# A nanobody against a bacterial Ig-like domain-containing protein

The nanobody covers a patch of β-strands and an adjoining loop on its target, a bacterial Ig-like domain-containing protein of viral origin. The patch offers exposed backbone, several threonines, and a mix of nonpolar and charged side chains. All structures and binding effects here are computed predictions, not experimental measurements.

Target sequence: MAKRFATLSSPPAVRARLQAALFHSREQRLARQGSSVAVPVISSATPTGGDVDVVGTSVSGALIIVYVDGTESARARADAAGNWTTTVTGLASGTYNFTATATSYGMTSAATAAEGVVIA

Starting binder sequence: QVQLQESGGGLVEAGGSLRLSCLGSGLADDINSVGWFRQAPGKEREFVASINIFSGRTNYADSVKGRFTISRDNAKNTVYLQMSSLKPEDTAVYYCAGRGWDGRYVWGQGTQVTVSS

The predicted pose of the binder on its target:
């Protein structure tokens, strides 16, 4: 237990409230920077020749944008159950990172984690 | 609904050039890519070239690389196939095809290209 004169002189309730205020402010900044739309899910990305069939989920009715190495490369619309599919076309042999966003009511989610796809 | 109409086919001498056009209403609404396929008499339809309408990435069959160029004019909703150094074996009906968000193809009616010796 590390103690200092300033720490000992401060009541524990004041320290806890200051930490709670900082936590609340950080959560507010993250909410403002983040999207109110849930991040979609890429369930699979399956190569078929030079194309990749992408399947996933999101909030119902969202516009899905699929990115390959950060470049918009396909769109989809999620159905009422939140399911979506699309196909990315025109990829040469290589390794690519797939991400996606969901847009609903003019607000756009953060991107998914990268899904690595190898095209033979 | 996406509808595709090819134009620009015709008769051309070997070594010549021709530009095919594919006019598509609603291309940006439901289509991820546009491509060209061709079918020669007695042969199966084969891929020629494609362009992803969002990324601009292009792909070509080996038989046309360096001779054909696919491009898109976003303002005109038109995809072009510029064909150069044409050979008699390029003679075929050329089809424009759109690949939808759902993975389905929409096909045009086709335009004849005939390359004479």
């Amino acid at each position: 237990m590390a103690k200092r004169f300033a720490t000992l002189s401060s009541p524990p309730a004041v320290r806890a409230r200051l930490q709670a205020a900082l936590f609340h402010s950080r959560e507010q900044r993250l909410a403002r920077q983040g999207s109110s739309v849930a991040v979609p899910v890429i369930s699979s990305a399956t190569p078929t020749g030079g194309d990749v069939d992408v399947v996933g989920t999101s909030v119902s009715g969202a516009l899905i944008i699929v990115y390959v190495d950060g470049t918009e490369s396909a769109r989809a619309r999620a159905d009422a159950a939140g399911n979506w599919t699309t196909t990315v076309t025109g990829l040469a042999s290589g390794t690519y990172n797939f991400t996606a966003t969901a847009t609903s009511y003019g607000m756009t989610s953060a991107a998914t984690a990268a899904e690595g796809v190898v095209i033979a | 609904q996406v509808q595709l109409q090819e134009s620009g086919g015709g008769l051309v001498e070997a070594g010549g050039s021709l530009r095919l056009s594919c006019l598509g209403s609603g291309l940006a609404d439901d289509i991820n890519s546009v491509g060209w396929f061709r079918q020669a008499p007695g042969k199966e339809r084969e891929f020629v070239a494609s362009i992803n309408i969002f990324s601009g990435r292009t792909n070509y069959a080996d038989s046309v690389k360096g001779r054909f160029t696919i491009s898109r004019d976003n303002a005109k909703n038109t995809v072009y196939l510029q064909m150069s150094s044409l050979k008699p074996e390029d003679t075929a009906v050329y089809y424009c095809a759109g690949r939808g968000w759902d993975g389905r193809y929409v096909w045009g009616q086709g335009t004849q290209v005939t390359v004479s010796s």

Numbering is sequential along each chain rather than by an antibody scheme, and residues belong to the binder unless marked as the target's. Each design modifies the incumbent, the best design so far.

## CDR2 and CDR3 on the strands

Problem 1. Would N52→W + F54→E be a predicted gain or loss for binding?

Solution. A large loss. In the incumbent, N52 hydrogen-bonds to target S73 and T89, including their backbone, while F54 lies along target E72 to R75. The variant cannot be placed reliably. Crowding at 52 or a charge replacing the ring at 54 could be responsible.

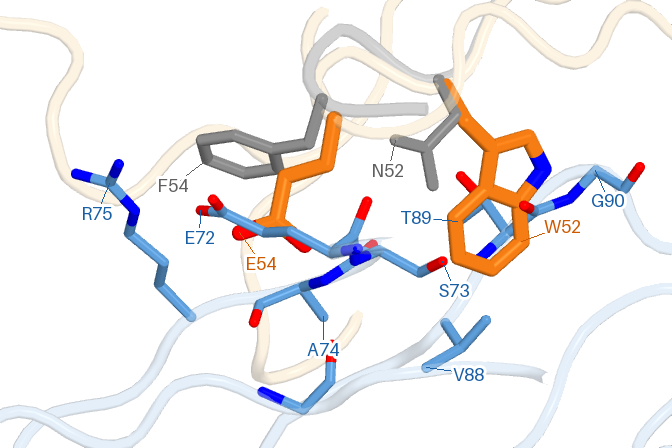
N52→W + F54→E overlaid on the earlier pose near target E72 to R75 and T89, with old side chains gray, new ones orange and target residues blue. Each close-up shows one of several predicted models, with close polar atoms joined by dashes; the discussion ignores those that don't recur across predictions.

Problem 2. Could you tell me whether R99→Y + Y105→N improves predicted affinity?

Solution. No, predicted affinity drops sharply. R99 forms a salt bridge with target D51 and rests against target T87, whereas Y105 has no lasting contact. No dependable binding mode emerges, plausibly because tyrosine cannot supply the arginine's charge.

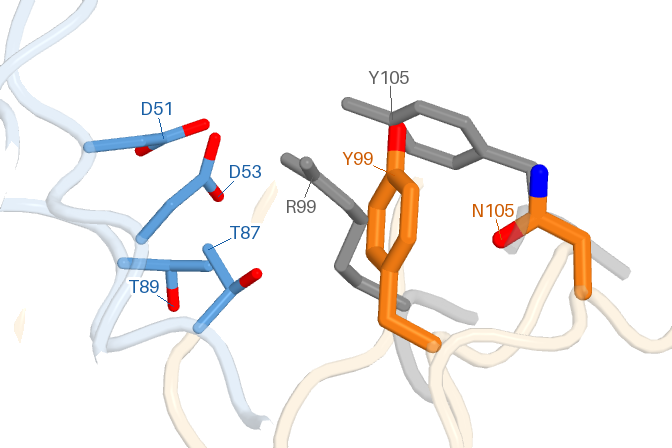
R99→Y + Y105→N beside target D51, D53, T87 and T89.

Problem 3. Is the F54→Q + T58→S variant modelled as stronger or weaker than the incumbent?

Solution. Much weaker, with no reliable placement. T58 only grazes target G90, so suspicion falls on position 54, where a flexible amide replaces the flat ring covering target E72 to R75.

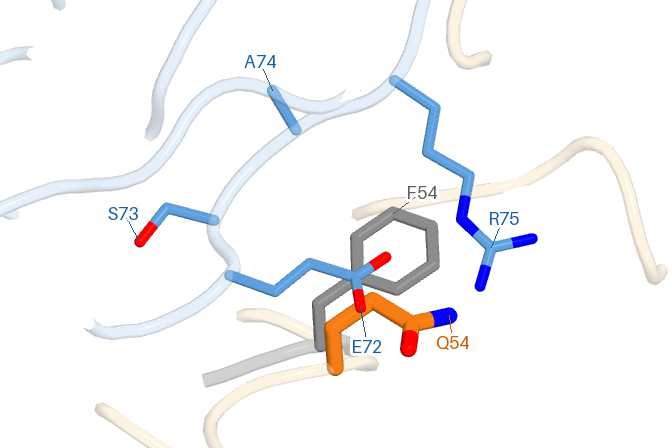
F54→Q overlaid on the earlier pose, with target E72 to R75.

Problem 4. Is the modelled interaction likely to be reinforced by D30→Y + S55→A?

Solution. Yes, likely reinforced. Position 30 has no steady contact before or after. S55 shares a backbone-to-backbone hydrogen bond with target E72, while A55 merely brushes target T71 to S73. The contacts do not explain the gain. Both changes carry forward in the new incumbent.

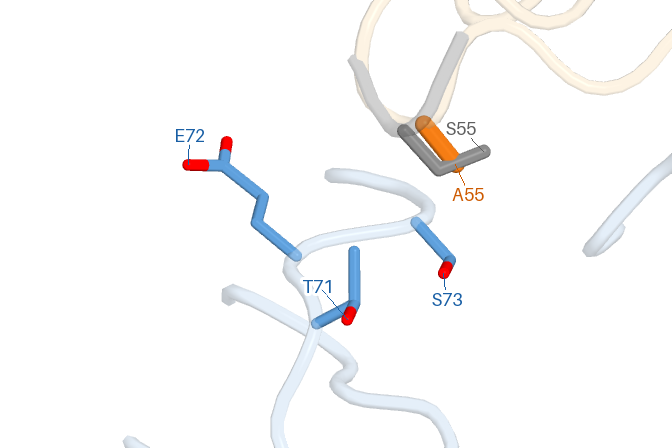
S55→A beside target T71, E72 and S73.

Problem 5. Would F54→V + N59→L be a gain or a loss for computed binding?

Solution. A large loss. Valine still meets target E72 and S73 but gives up target A74 and R75. L59 sits more firmly against target G90 than N59 does, without rescuing the pair. Position 54 seems to need reach as well as nonpolar character.

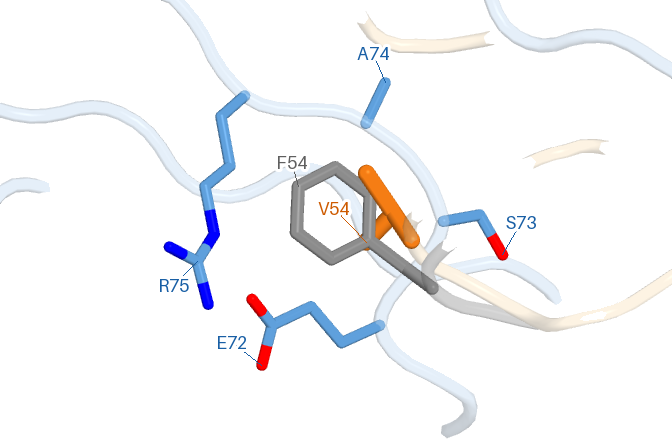
F54→V against target E72 to R75.

Problem 6. Does N52→E + N59→E improve the expected affinity?

Solution. No, it drops steeply, and the pose becomes uncertain. The changes remove the N52 amide that bonds to the backbone of target S73 and T89, and put a charge where N59 skims target G90. Glutamate's side chain cannot donate hydrogen bonds to backbone carbonyls, which may explain the result.

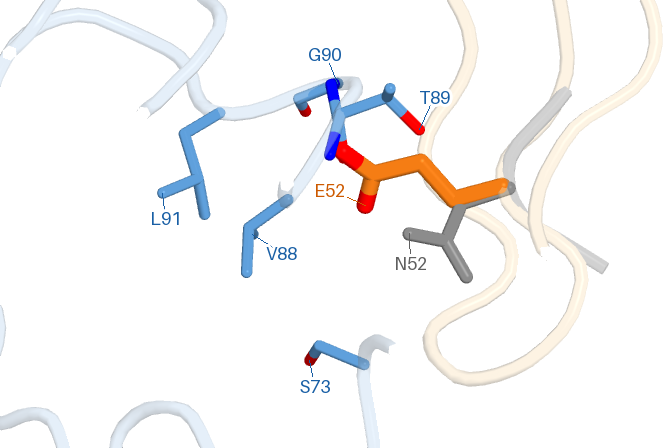
N52→E overlaid on the earlier pose, with target S73 and V88 to L91.

Problem 7. Which better describes N52→Q + W101→Q in the predictions: a stronger binder or a weaker one?

Solution. A far weaker one, without a trustworthy pose. Glutamine keeps the amide at 52, but its extra methylene may spoil the fit to target S73 and T89. At 101 it replaces a broad indole lying against target L63 and R75 to R77. Either change could be responsible.

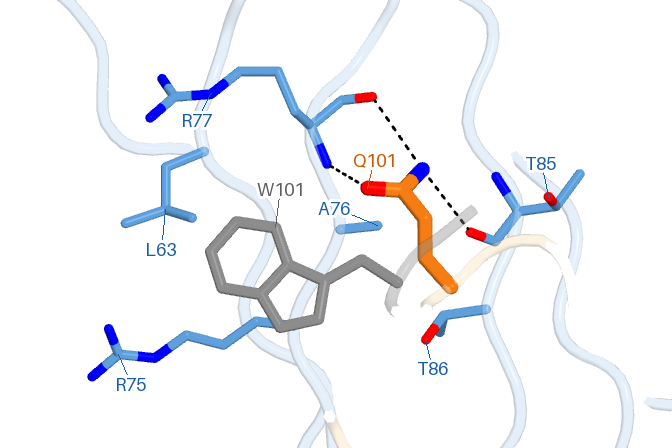
W101→Q near target L63, R75 to R77 and T86.

## Around the threonine strand and the aspartates

Problem 8. Is S33→G + G103→S predicted to reinforce the interaction?

Solution. Yes, it is likely reinforced. G103 has no stable contact, but S103 hydrogen-bonds to the backbone of target T86 and T87 and to the latter's side chain. G33 only grazes target T89, where S33 rests against it.

Elsewhere, R99 gains a salt bridge with target D53 and contact with target T89, perhaps using the vacated room. N59 now bonds to the backbone of target G90, while R57 loses its packing there. Both changes enter the incumbent.

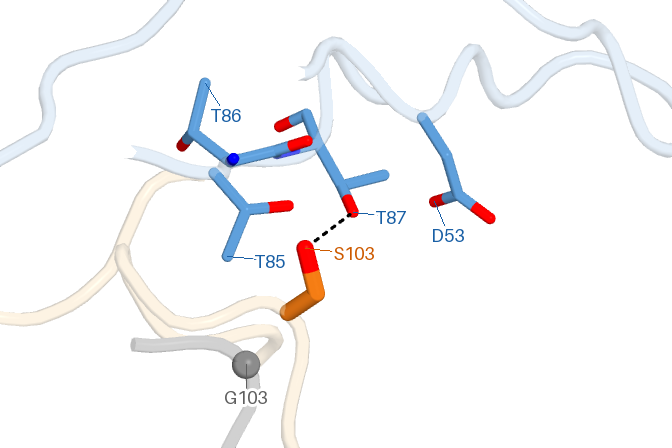
G103→S beside target D53 and T85 to T87.

Problem 9. Would R104→D + Y105→R be a gain or a loss for predicted binding?

Solution. A loss. Neither residue at 104 holds a contact, and R105, like the tyrosine, only skims target D51. R99 loses its salt bridge with target D53. An aspartate at 104 may disturb the loop or its approach to this acidic patch, but its effect is not isolated.

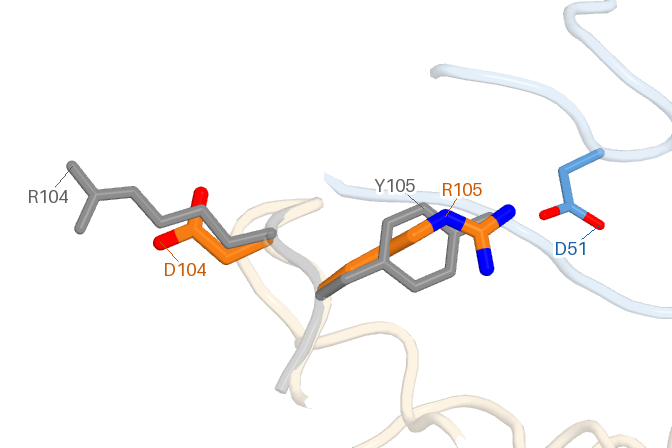
R104→D + Y105→R with target D51.

Problem 10. Can you say whether A55→S + S103→G improves computed affinity?

Solution. No, computed affinity drops. Position 55 keeps the same faint contacts, and N52 gains packing against target S73, but glycine gives up the hydrogen bonds to target T86 and T87. This suggests that the S103 hydroxyl is useful.

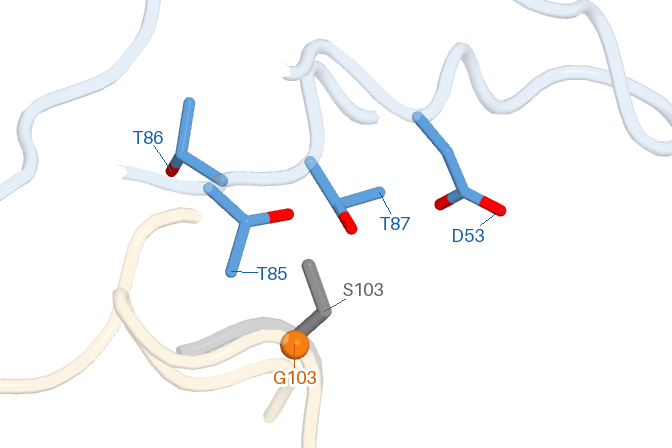
S103→G beside target D53 and T85 to T87.

Problem 11. Is R99→M + S103→T expected to give a stronger binder than the incumbent, or a weaker one?

Solution. A much weaker one, which cannot be positioned with confidence. Methionine is long but uncharged, so it cannot reproduce the salt bridges from R99 to target D51 and D53. Threonine retains a hydroxyl at 103, though its methyl might crowd target T86 and T87.

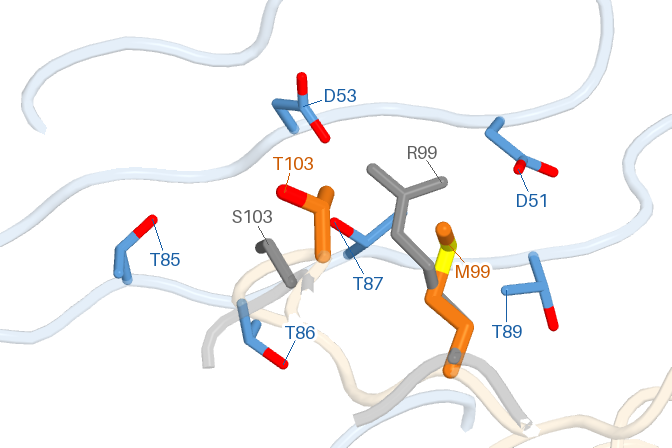
R99→M + S103→T overlaid on the earlier pose, with target D51, D53, T86 and T87.

## The CDRs across the strands and adjoining loop

Problem 12. Is the computed interaction likely to be reinforced by N32→D + G33→H?

Solution. No, likely severely undermined, with no settled pose. N32 links neighbouring strands by bonding to the backbone of target R75 and T87, and also bonds to target T86. Aspartate has a similar shape but lacks the amide donor. Histidine also adds bulk where G33 lies close to target T89.

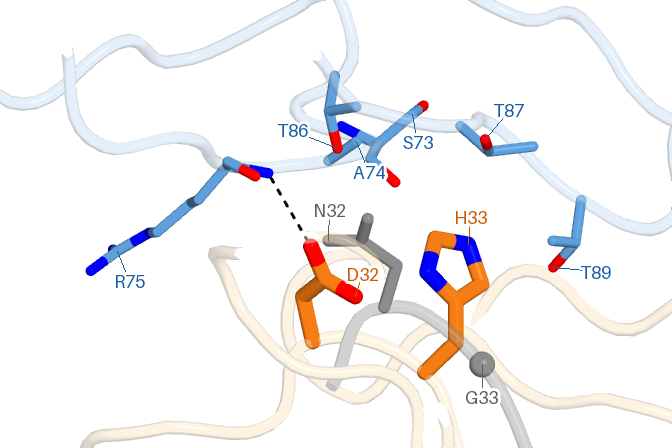
N32→D + G33→H among target A74, R75, T86, T87 and T89.

Problem 13. Would A55→T + R57→H be a gain or a loss for modelled binding?

Solution. A large loss. R57 hydrogen-bonds to target S73 and leans on target L91, while the shorter histidine only brushes target G90 and L91. T55 settles against target S73, but hydrogen bonds from N52 to target T89 and from N59 to target G90 disappear. The pair seems to unsettle CDR2.

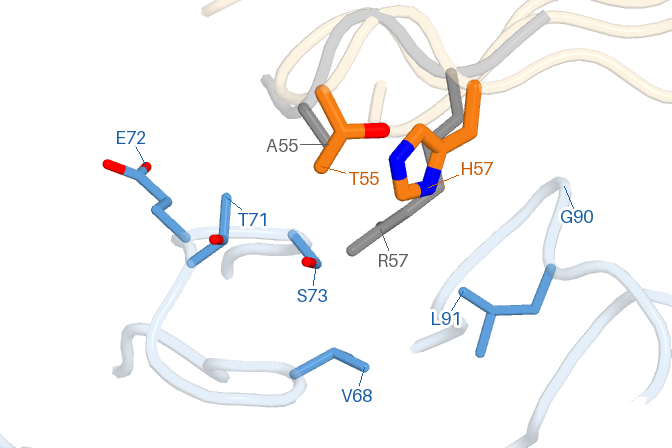
A55→T + R57→H near target S73, G90 and L91.

Problem 14. Please tell me whether G33→F + S103→G improves predicted affinity.

Solution. No, predicted affinity falls a long way. F33 presses against target T89, while R99 loses that contact and its salt bridge with target D53, as though displaced by the ring. G103 forfeits the bonds to target T86 and T87, and N59 loses its bond to target G90. The drop exceeds that of design 10, which also has S103→G, suggesting a cost for bulk at 33.

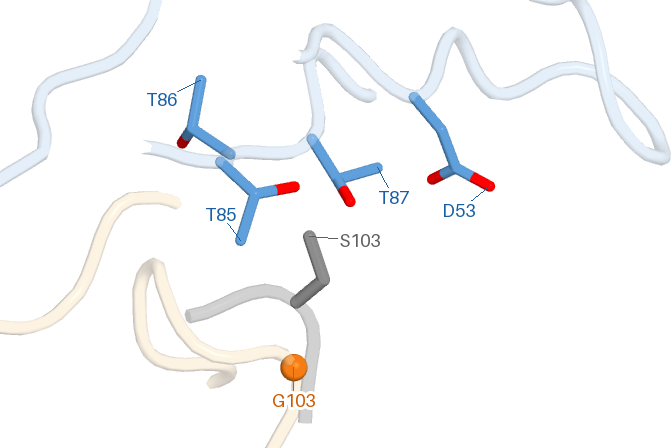
S103→G with target T85 to T87 and D53.

Problem 15. Which is the better prediction for G33→N + F54→L: a stronger binder or a weaker one?

Solution. A far weaker one. N33 gains a hydrogen bond and packing with target T89, but leucine covers only target E72 to A74, missing target R75. Also lost are the bonds from N32 and N59 to the backbone of target T87 and G90, respectively, and the R99 bridge to target D53. A new local bond can evidently come with wider losses.

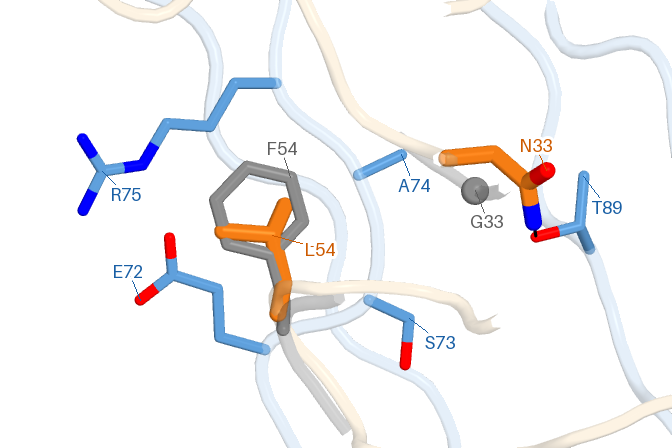
G33→N + F54→L beside target E72 to R75 and T89.

Problem 16. Is F54→E + R99→T expected to reinforce the interaction?

Solution. No, it is likely greatly undermined, and no convincing pose remains. The binder gives up both the ring over target E72 to R75 and the charge paired with target D51 and D53. Glutamate may also be repelled by target E72.

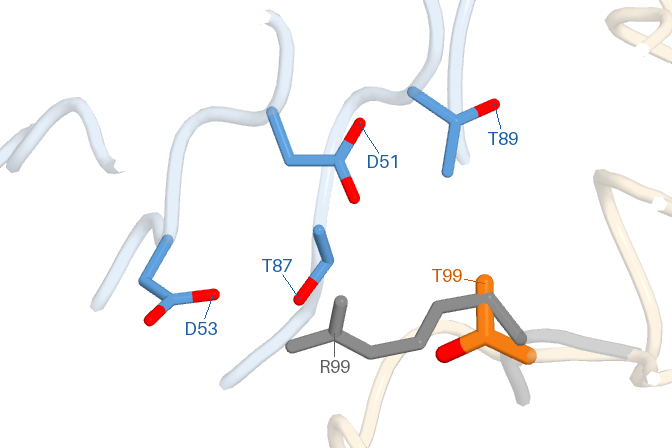
R99→T overlaid on the earlier pose, with target D51, D53, T87 and T89.

Problem 17. Would R57→Y + Y105→R be a predicted gain or loss for binding?

Solution. A gain. Y57 trades the arginine's hydrogen bond to target S73 for one to the backbone of target V68, and nestles against target V68, G90 and L91, a nonpolar patch that should suit a ring. R105 forms a salt bridge with target D51, which Y105 only grazes.

T58 gains a backbone-to-backbone bond with target G90, and N52 and A55 close against target S73. Lost are a bond from N52 to target T89, the N59 bond to target G90 and the R99 bridge to target D53. Y105→R makes no salt bridge in design 9, so its value appears to depend on context. Both changes are kept.

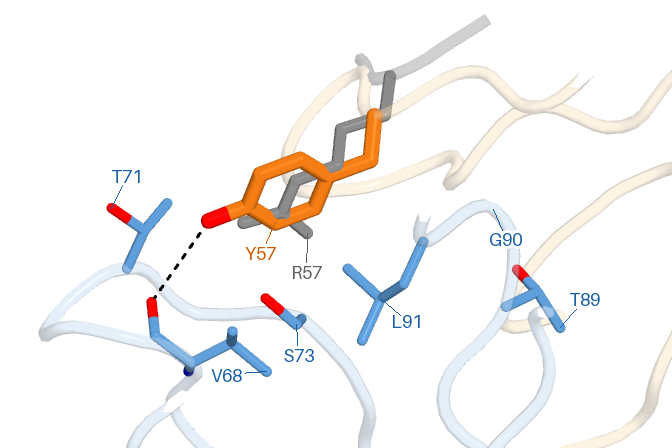
R57→Y among target V68, S73, G90 and L91.

## The whole interface

Design 17 is the best overall, with a confidently modelled interface and far better predicted binding than the start. It carries D30→Y + S33→G + S55→A + R57→Y + G103→S + Y105→R.

Final binder sequence: QVQLQESGGGLVEAGGSLRLSCLGSGLADYINGVGWFRQAPGKEREFVASINIFAGYTNYADSVKGRFTISRDNAKNTVYLQMSSLKPEDTAVYYCAGRGWDSRRVWGQGTQVTVSS

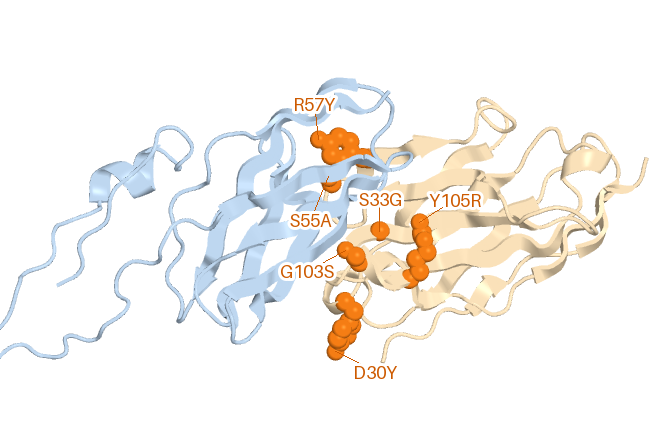
The final complex, with the target pale blue, the binder pale orange and side chains that differ from the start as orange spheres.

## What this target wants

Because the changes come in pairs, preferences at single positions are inferences. The predictions favor short polar side chains that bond to the target's exposed backbone: asparagine at 32 and 52, and serine at 103. Around these they favor aromatic rings, with F54 along target E72 to R75, W101 against target L63, R75 and A76, and Y57 by target V68 and L91. Target D51 is best met by arginine at 99, joined in a suitable context by arginine at 105.

The favored designs keep positions 33 and 55 small, with glycine and alanine. The predictions argue against adding bulk at 33, lengthening 52, shortening 57 to histidine, placing acids at 32, 52 or 54, and giving up the ring at 54 or the positive charge at 99.